# A minibinder meets a sulfur carrier protein

Our starting design was a 94-residue minibinder that laid its first two helices against strands and loops of the target and gathered hydrophobic side chains around its C-terminal tail. That target was the molybdopterin synthase sulfur carrier subunit from unclassified Betaproteobacteria.

Target: MKVILRGTLTEGAPRQEFELPREGNMTREELLTSLSAQVPGLDRYLKAAARKGTPVAIMVVADGNWVHPGDSIRADAEVELCPPISGG

Starting binder: QNYREFSKIEIDQLRFILEVAIKQQKKDPKRPAYNVVYFLEFYDDDIIPSVVHAFLKILDELLKENISKKTKKAIKDQQKSLKKYLKKFLAENQ

Predicted starting complex, target first:
Amino acid sequence: MKVILRGTLTEGAPRQEFELPREGNMTREELLTSLSAQVPGLDRYLKAAARKGTPVAIMVVADGNWVHPGDSIRADAEVELCPPISGG
Amino acid sequence: QNYREFSKIEIDQLRFILEVAIKQQKKDPKRPAYNVVYFLEFYDDDIIPSVVHAFLKILDELLKENISKKTKKAIKDQQKSLKKYLKKFLAENQ
Repeated sequence: MKVILRGTLTEGAPRQEFELPREGNMTREELLTSLSAQVPGLDRYLKAAARKGTPVAIMVVADGNWVHPGDSIRADAEVELCPPISGG
Repeated sequence: QNYREFSKIEIDQLRFILEVAIKQQKKDPKRPAYNVVYFLEFYDDDIIPSVVHAFLKILDELLKENISKKTKKAIKDQQKSLKKYLKKFLAENQ
């Protein structure tokens, strides 16, 4: 799986593109949780989602297709992550 | 009254979101989940009018490009949904 960071997720990340080795399909939620070590900017969204009991507030796009909460992603997908813009 | 100004990074994010939504809506125009308004649930209420305004401005710019009829229709459908969303949002929050 290839991961591409967009928007403010690129800030503070050592790489904007990297590989995440996978043998099987994963859910959107499994992907975002597994990326916390490589994408430090995700941590606040993961914590907020866990606290609120809501889906992680990140737009996930796999092979150009918008991935919604609960959807599955192929192990060989190219995945782009885009965060929401913060309010002032 | 006043809309928040967005940085280049923020505008690039909004453009990416719109381009994905437009591309998906072109492939399956009857699927409402491909409308960008479903992404607005991820934003705080205080920024929503500014985000909708920025989306509409970017879509107006895209309409000026040399684009197919199918792309033009998808853009206009996104604009229609965004305008409807904003009207409802303002009515419910005033």

On binder helix 1, Phe16, Ile17 and Val20 covered a strand surface including target Met59, Val61 and Cys82. From helix 2, Phe39 reached target Met59 and Trp66, while binder Phe6, Leu14, Tyr43 and Ile47 surrounded target Ile85.

Nothing here was measured at the bench: the structures and outcomes all came from computation. Every mutation was made in the binder, and only a mutant that beat the running best was carried forward.

## 1. Glu10Asp and Phe16Arg

We begin on helix 1, where Glu10 touched target Ile85 and Phe16 lay against target Arg6, Val61, Glu80 and Cys82. The mutant ranked far lower than the start, and could not be placed reliably. Putting a charge on a partly hydrophobic patch was a plausible cause, though Asp10 may have contributed.

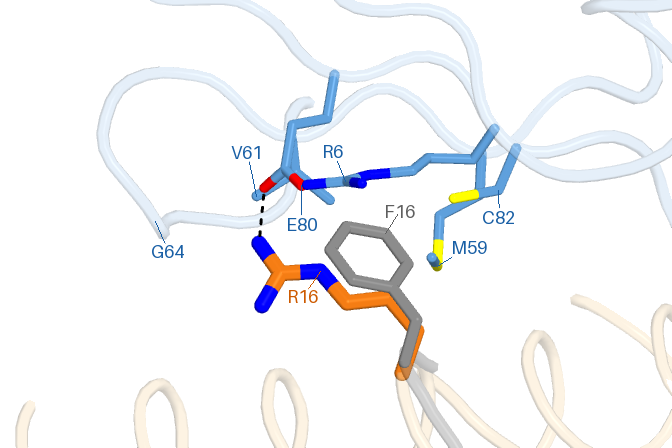
Phe16Arg is shown with the old side chain gray, the new one orange, and target residues, including Arg6, Val61, Glu80 and Cys82, blue. Dashes in these pictures mark polar contacts in a single prediction; the text goes by what most predictions agree on, which may be fewer bonds.

## 2. Asp46Glu

Asp46, on helix 3, only grazed target Gly87 and Gly88. Lengthening it left the ranking essentially unchanged. Glu46 found no lasting partner, suggesting that little depended on this acid's reach.

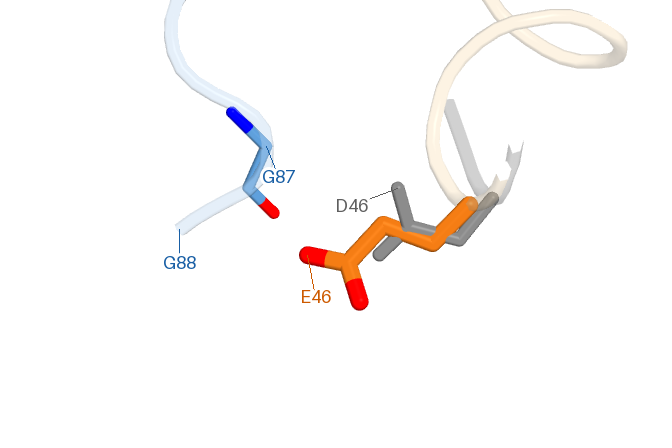
Asp46Glu appears beside target Gly87 and Gly88.

## 3. Phe16Ala

Alanine removed the ring that covered target Arg6, Val61, Glu80 and Cys82. This was predicted to destabilize the complex severely, and no trustworthy arrangement emerged. With nothing else changed, we can infer that Phe16 was an anchor.

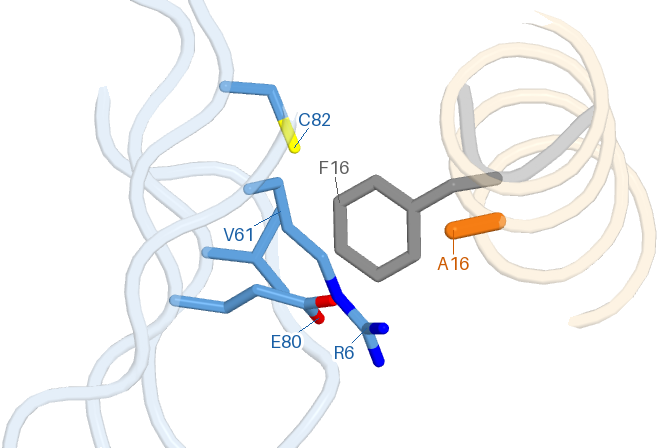
Phe16Ala is shown with target Arg6, Val61, Glu80 and Cys82.

## 4. Lys27Ile and Phe39Tyr

Lys27, on helix 1, had no regular partner, while Phe39 rested on target Met59 and Trp66. The pair scored above the start and became the running best. Tyr39 kept that packing and added hydrogen bonds to the target backbone at Cys82 and Pro83, whereas Ile27 made no lasting contact. It is tempting to credit the hydroxyl, but this mutant did not separate the two changes.

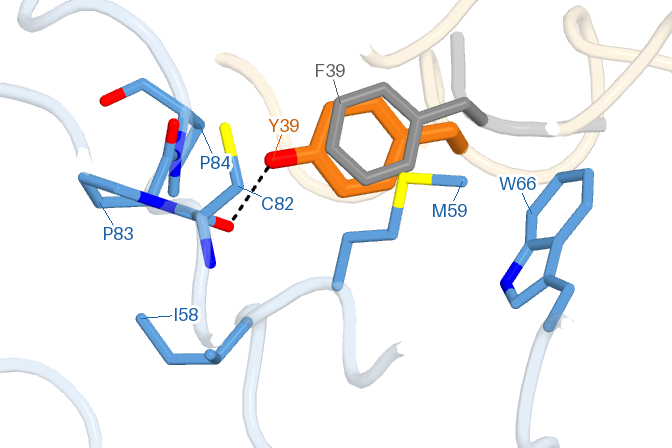
Phe39Tyr appears among target Met59, Trp66, Cys82 and Pro83.

## 5. Phe16Trp, Gln24Phe and Ile47Asp

Phe16 sat on the target's strands, Gln24 touched target Asn65 and Trp66, and Ile47 met target Ile85 and Gly87. The mutant scored far below the running best, with no dependable pose. An oversized anchor or a charge beside target Ile85 could have been responsible.

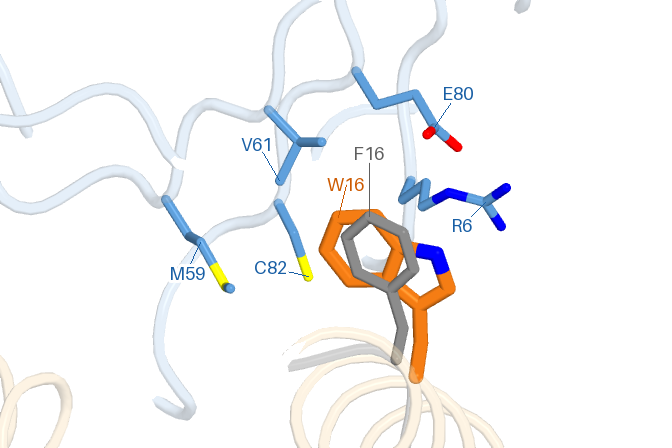
Phe16Trp is shown with target Arg6, Met59, Val61, Glu80 and Cys82.

## 6. Tyr43Lys

From a binder loop, Tyr43 leaned on target Pro84 and Ile85. With lysine there, the design ranked lower. Lys43 retained only target Pro84, probably because a slender, charged chain covered this nonpolar stretch less well than a ring.

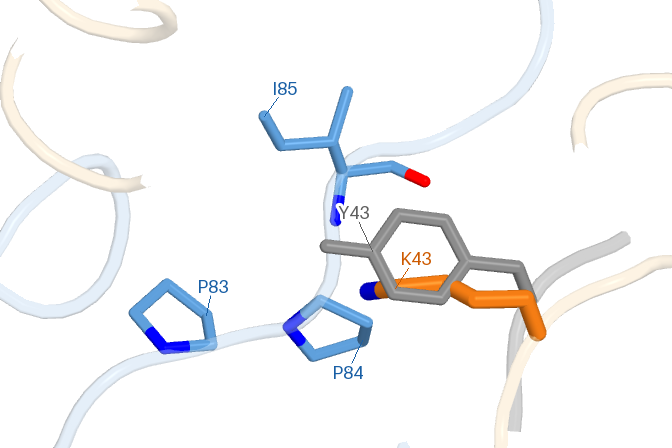
Tyr43Lys appears alongside target Pro83, Pro84 and Ile85.

## 7. Lys23Arg, Tyr39Phe and Tyr43Phe

Lys23, on helix 1, hydrogen-bonded to the backbone of target Gly64. Tyr39 bonded to target Cys82 and Pro83, and Tyr43 covered target Pro84 and Ile85. Together, the mutations were predicted to stabilize the complex, and all three were carried forward.

Arg23 kept the bond and also packed against target Gly64. Phe39 gave up its hydrogen bonds but reached target Pro84, Phe43 held the tyrosine's contacts, and binder Asp44 gained a bond to the backbone of target Gly87. Better nonpolar packing may have helped, though no single mutation can claim the gain.

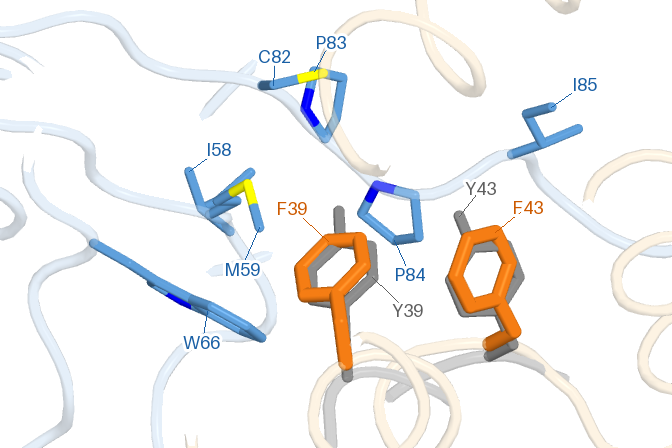
Tyr39Phe and Tyr43Phe are shown with target Met59, Trp66, Pro84 and Ile85.

## 8. Arg4Lys, Val20Lys and Val36Ala

Arg4 bonded to the backbone of target Ser86, Val20 nestled against target Met59, Val61 and Trp66, and Val36 brushed that same tryptophan. This combination ranked far lower. Those contacts persisted, and Lys20 even formed a salt bridge with target Glu80. Perhaps the bridge could not repay the cost of burying a charge among hydrophobic residues.

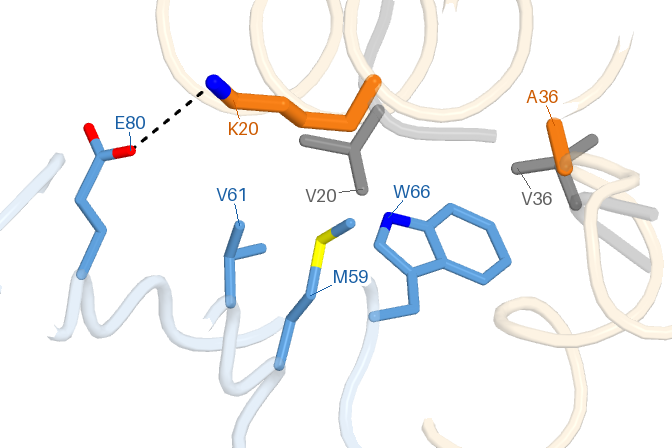
Val20Lys and Val36Ala appear with target Met59, Val61, Trp66 and Glu80.

## 9. Tyr34Phe

Tyr34, in the loop before helix 2, touched target Trp66 and His68. Without its hydroxyl, the design scored about level with the running best. Phe34 kept only target His68, so the tryptophan contact seemed dispensable.

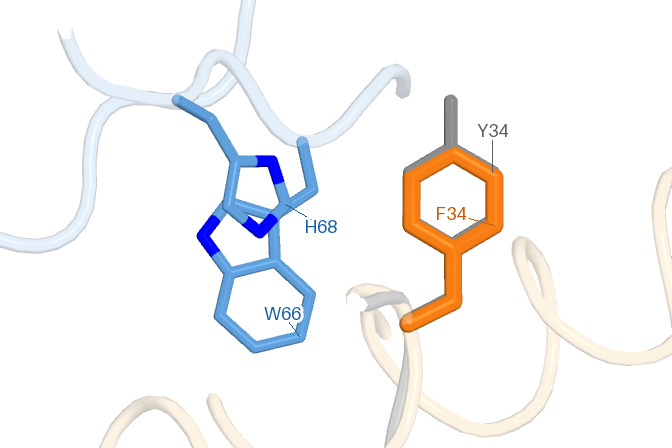
Tyr34Phe is shown beside target Trp66 and His68.

## 10. Phe42Met and Phe43Leu

Phe42, on helix 2, contacted target Ala57 and Pro84, next to Phe43 on target Pro84 and Ile85. Replacing both rings was predicted to destabilize the complex. Met42 traded target Pro84 for Ile58, Leu43 lost target Ile85, and binder Phe39 slipped off target Met59 and Trp66. The rings may have supported one another as a cluster.

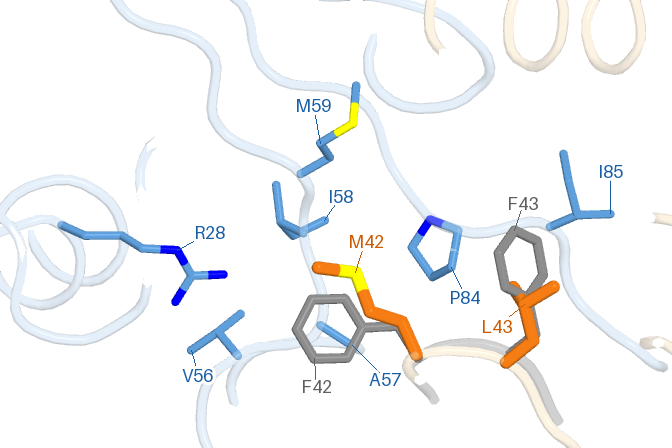
Phe42Met and Phe43Leu appear with target Ala57, Ile58, Pro84 and Ile85.

## 11. Leu14Met, Phe16Glu and Phe42Ser

Leu14 met target Ile85, Phe16 lay on the target's strands, and Phe42 touched target Ala57 and Pro84. The result scored far below the running best and had no credible placement. Losing Phe16 was probably enough, as alanine had suggested, so we learned little about the other two positions.

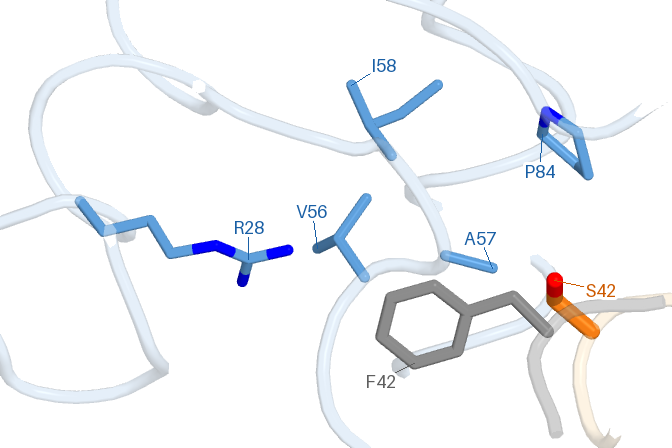
Phe42Ser is shown with target Ala57, Ile58 and Pro84.

## 12. Phe6His, Ile17Thr and Phe39Met

Phe6 touched target Ile85, Ile17 met target Met59 and Cys82, and Phe39 spanned target Met59, Trp66 and Pro84. This mutant ranked lower. His6 held its contact, but Thr17 lost target Cys82 and Met39 lost target Pro84. Thinner hydrophobic coverage was a likely explanation.

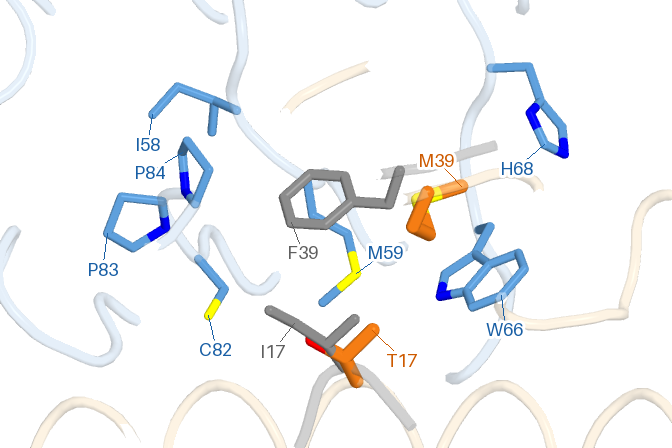
Phe39Met and Ile17Thr appear among target Met59, Trp66, Cys82 and Pro84.

## 13. Tyr34Phe, Phe39Asp and Phe42Lys

Tyr34 lay against target Trp66 and His68, while Phe39 and Phe42 shared target Pro84. The changes were predicted to destabilize the complex greatly. Asp39 retained only target Trp66, although Lys42 kept the ring's partners. Since Tyr34Phe alone had been neutral, suspicion fell on the new charges facing nonpolar surface.

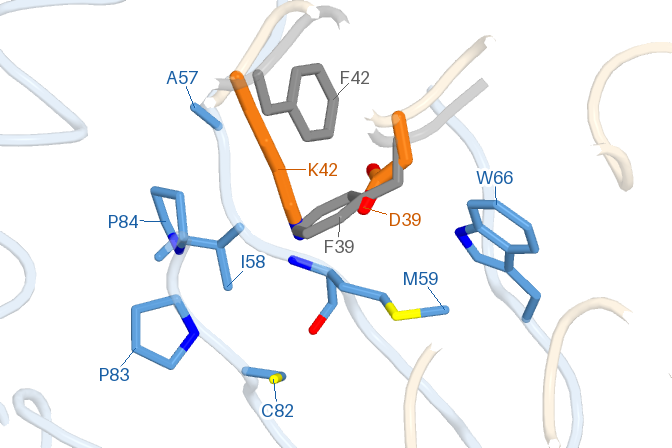
Phe42Lys and Phe39Asp are shown with target Ala57, Met59, Trp66 and Pro84.

## 14. Tyr34Glu

Here an acid replaced the loop ring that touched target Trp66 and His68. The mutant scored far above the running best and took its place. Glu34 itself made no persistent contact. Elsewhere, binder Phe16 gained target Met59, binder Ile17 reached target Trp66, and binder Arg23 bonded to target Asn65. Removing the ring may have let helix 1 settle more snugly, but the contacts did not reveal why glutamate helped so much.

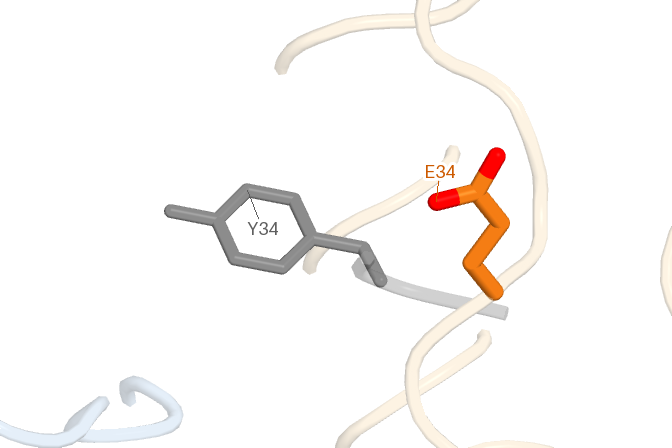
Tyr34Glu is shown with the old binder laid onto the new pose and no target residue near enough to draw.

## 15. Val36Arg and Phe43Leu

Val36, on helix 2, skimmed target Trp66, and Phe43 covered target Pro84 and Ile85. Against the new running best, the pair ranked far lower. Arg36 stayed marginal, while Leu43 lost target Pro84. Leucine again failed to span both tail residues, a possible cause, though the arginine could have shared the blame.

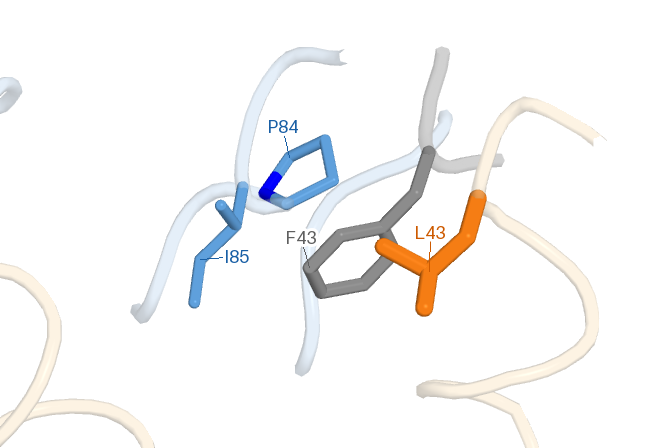
Phe43Leu appears beside target Pro84 and Ile85.

## 16. Arg23His, Phe43Lys and Ile47Thr

Arg23 bonded to target Gly64 and Asn65, while Phe43 and Ile47 both pressed on target Ile85. The trio scored far below the running best. His23 lost those bonds, Lys43 moved to target Ser86, and Thr47 kept only target Gly87. The design probably suffered from loosening its hold on loop and tail together.

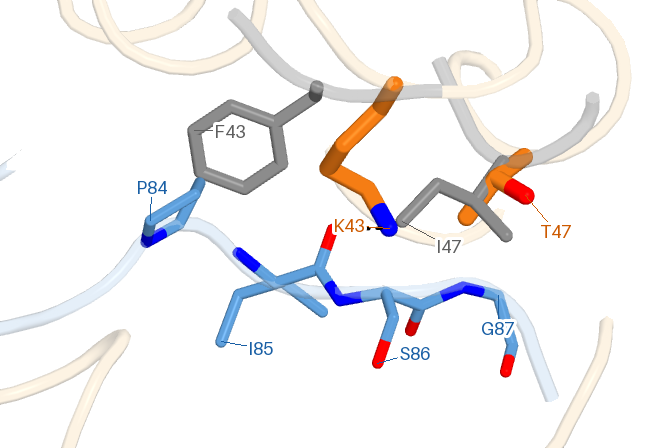
Phe43Lys and Ile47Thr are shown with target Pro84, Ile85, Ser86 and Gly87.

## 17. Asn35Asp

Asn35, on helix 2, touched target Trp66 and hydrogen-bonded to target His68. Aspartate ranked about the same and was not kept. It preserved both interactions, presumably because it has a similar shape and can also accept a hydrogen bond.

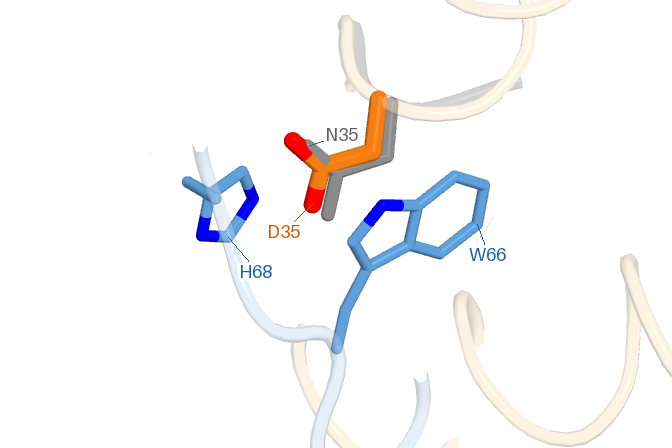
Asn35Asp appears with target Trp66 and His68.

## 18. Phe39Ala

By now Phe39 contacted target Ile58, Met59, Trp66, Pro83 and Pro84. Trimming it to alanine was predicted to destabilize the complex sharply. Ala39 reached only target Trp66, and binder Phe16 and Val20 both lost target Met59. The ring apparently held the center of the interface together.

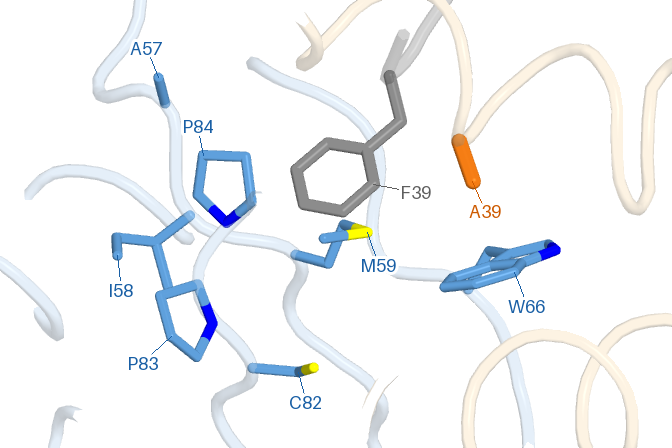
Phe39Ala is shown among target Ile58, Met59, Trp66, Pro83 and Pro84.

## 19. Phe39Tyr

This mutation added a hydroxyl to the same ring, lodged between target Met59, Trp66 and the tail prolines. The design ranked far lower. Tyr39 touched only target Met59 and Trp66, without the backbone bonds seen in mutant 4, so its hydroxyl may have lacked room or a partner. The earlier gain could have reflected different surroundings or the accompanying Lys27Ile.

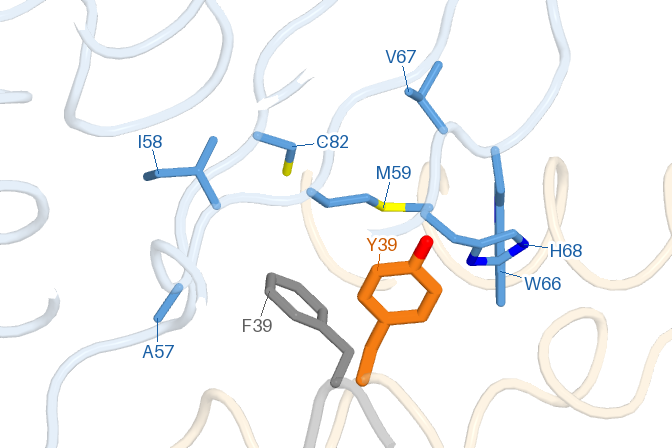
Phe39Tyr appears with target Ile58, Met59, Trp66 and Cys82.

## What this target wants

The best design overall was mutant 14, which ranked far higher than the start and carried Lys23Arg, Lys27Ile, Tyr34Glu and Tyr43Phe. Its interface was predicted with confidence.

Final binder: QNYREFSKIEIDQLRFILEVAIRQQKIDPKRPAENVVYFLEFFDDDIIPSVVHAFLKILDELLKENISKKTKKAIKDQQKSLKKYLKKFLAENQ

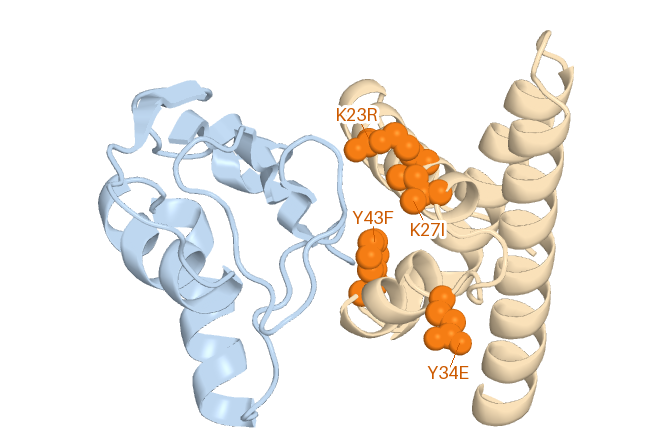
The final complex is shown with the target pale blue, the binder pale orange, and side chains that differ from the start as orange spheres.

The predictions favored phenylalanine at binder position 16, on the target's strands, and at 39, between those strands and the tail. They also favored a ring at 43, spanning target Pro84 and Ile85. Combined mutations gave less direct support for hydrophobic residues at binder positions 17, 20, 42 and 47, and for arginine at 23, bonding to target Gly64 and Asn65.

At the binder's rim, glutamate was preferred to a ring at 34, and conservative swaps at 35 and 46 made little difference. The things to avoid, by these predictions, were shrinking the anchor rings, putting charges on the hydrophobic face, and assuming that an extra hydroxyl or salt bridge would pay for itself.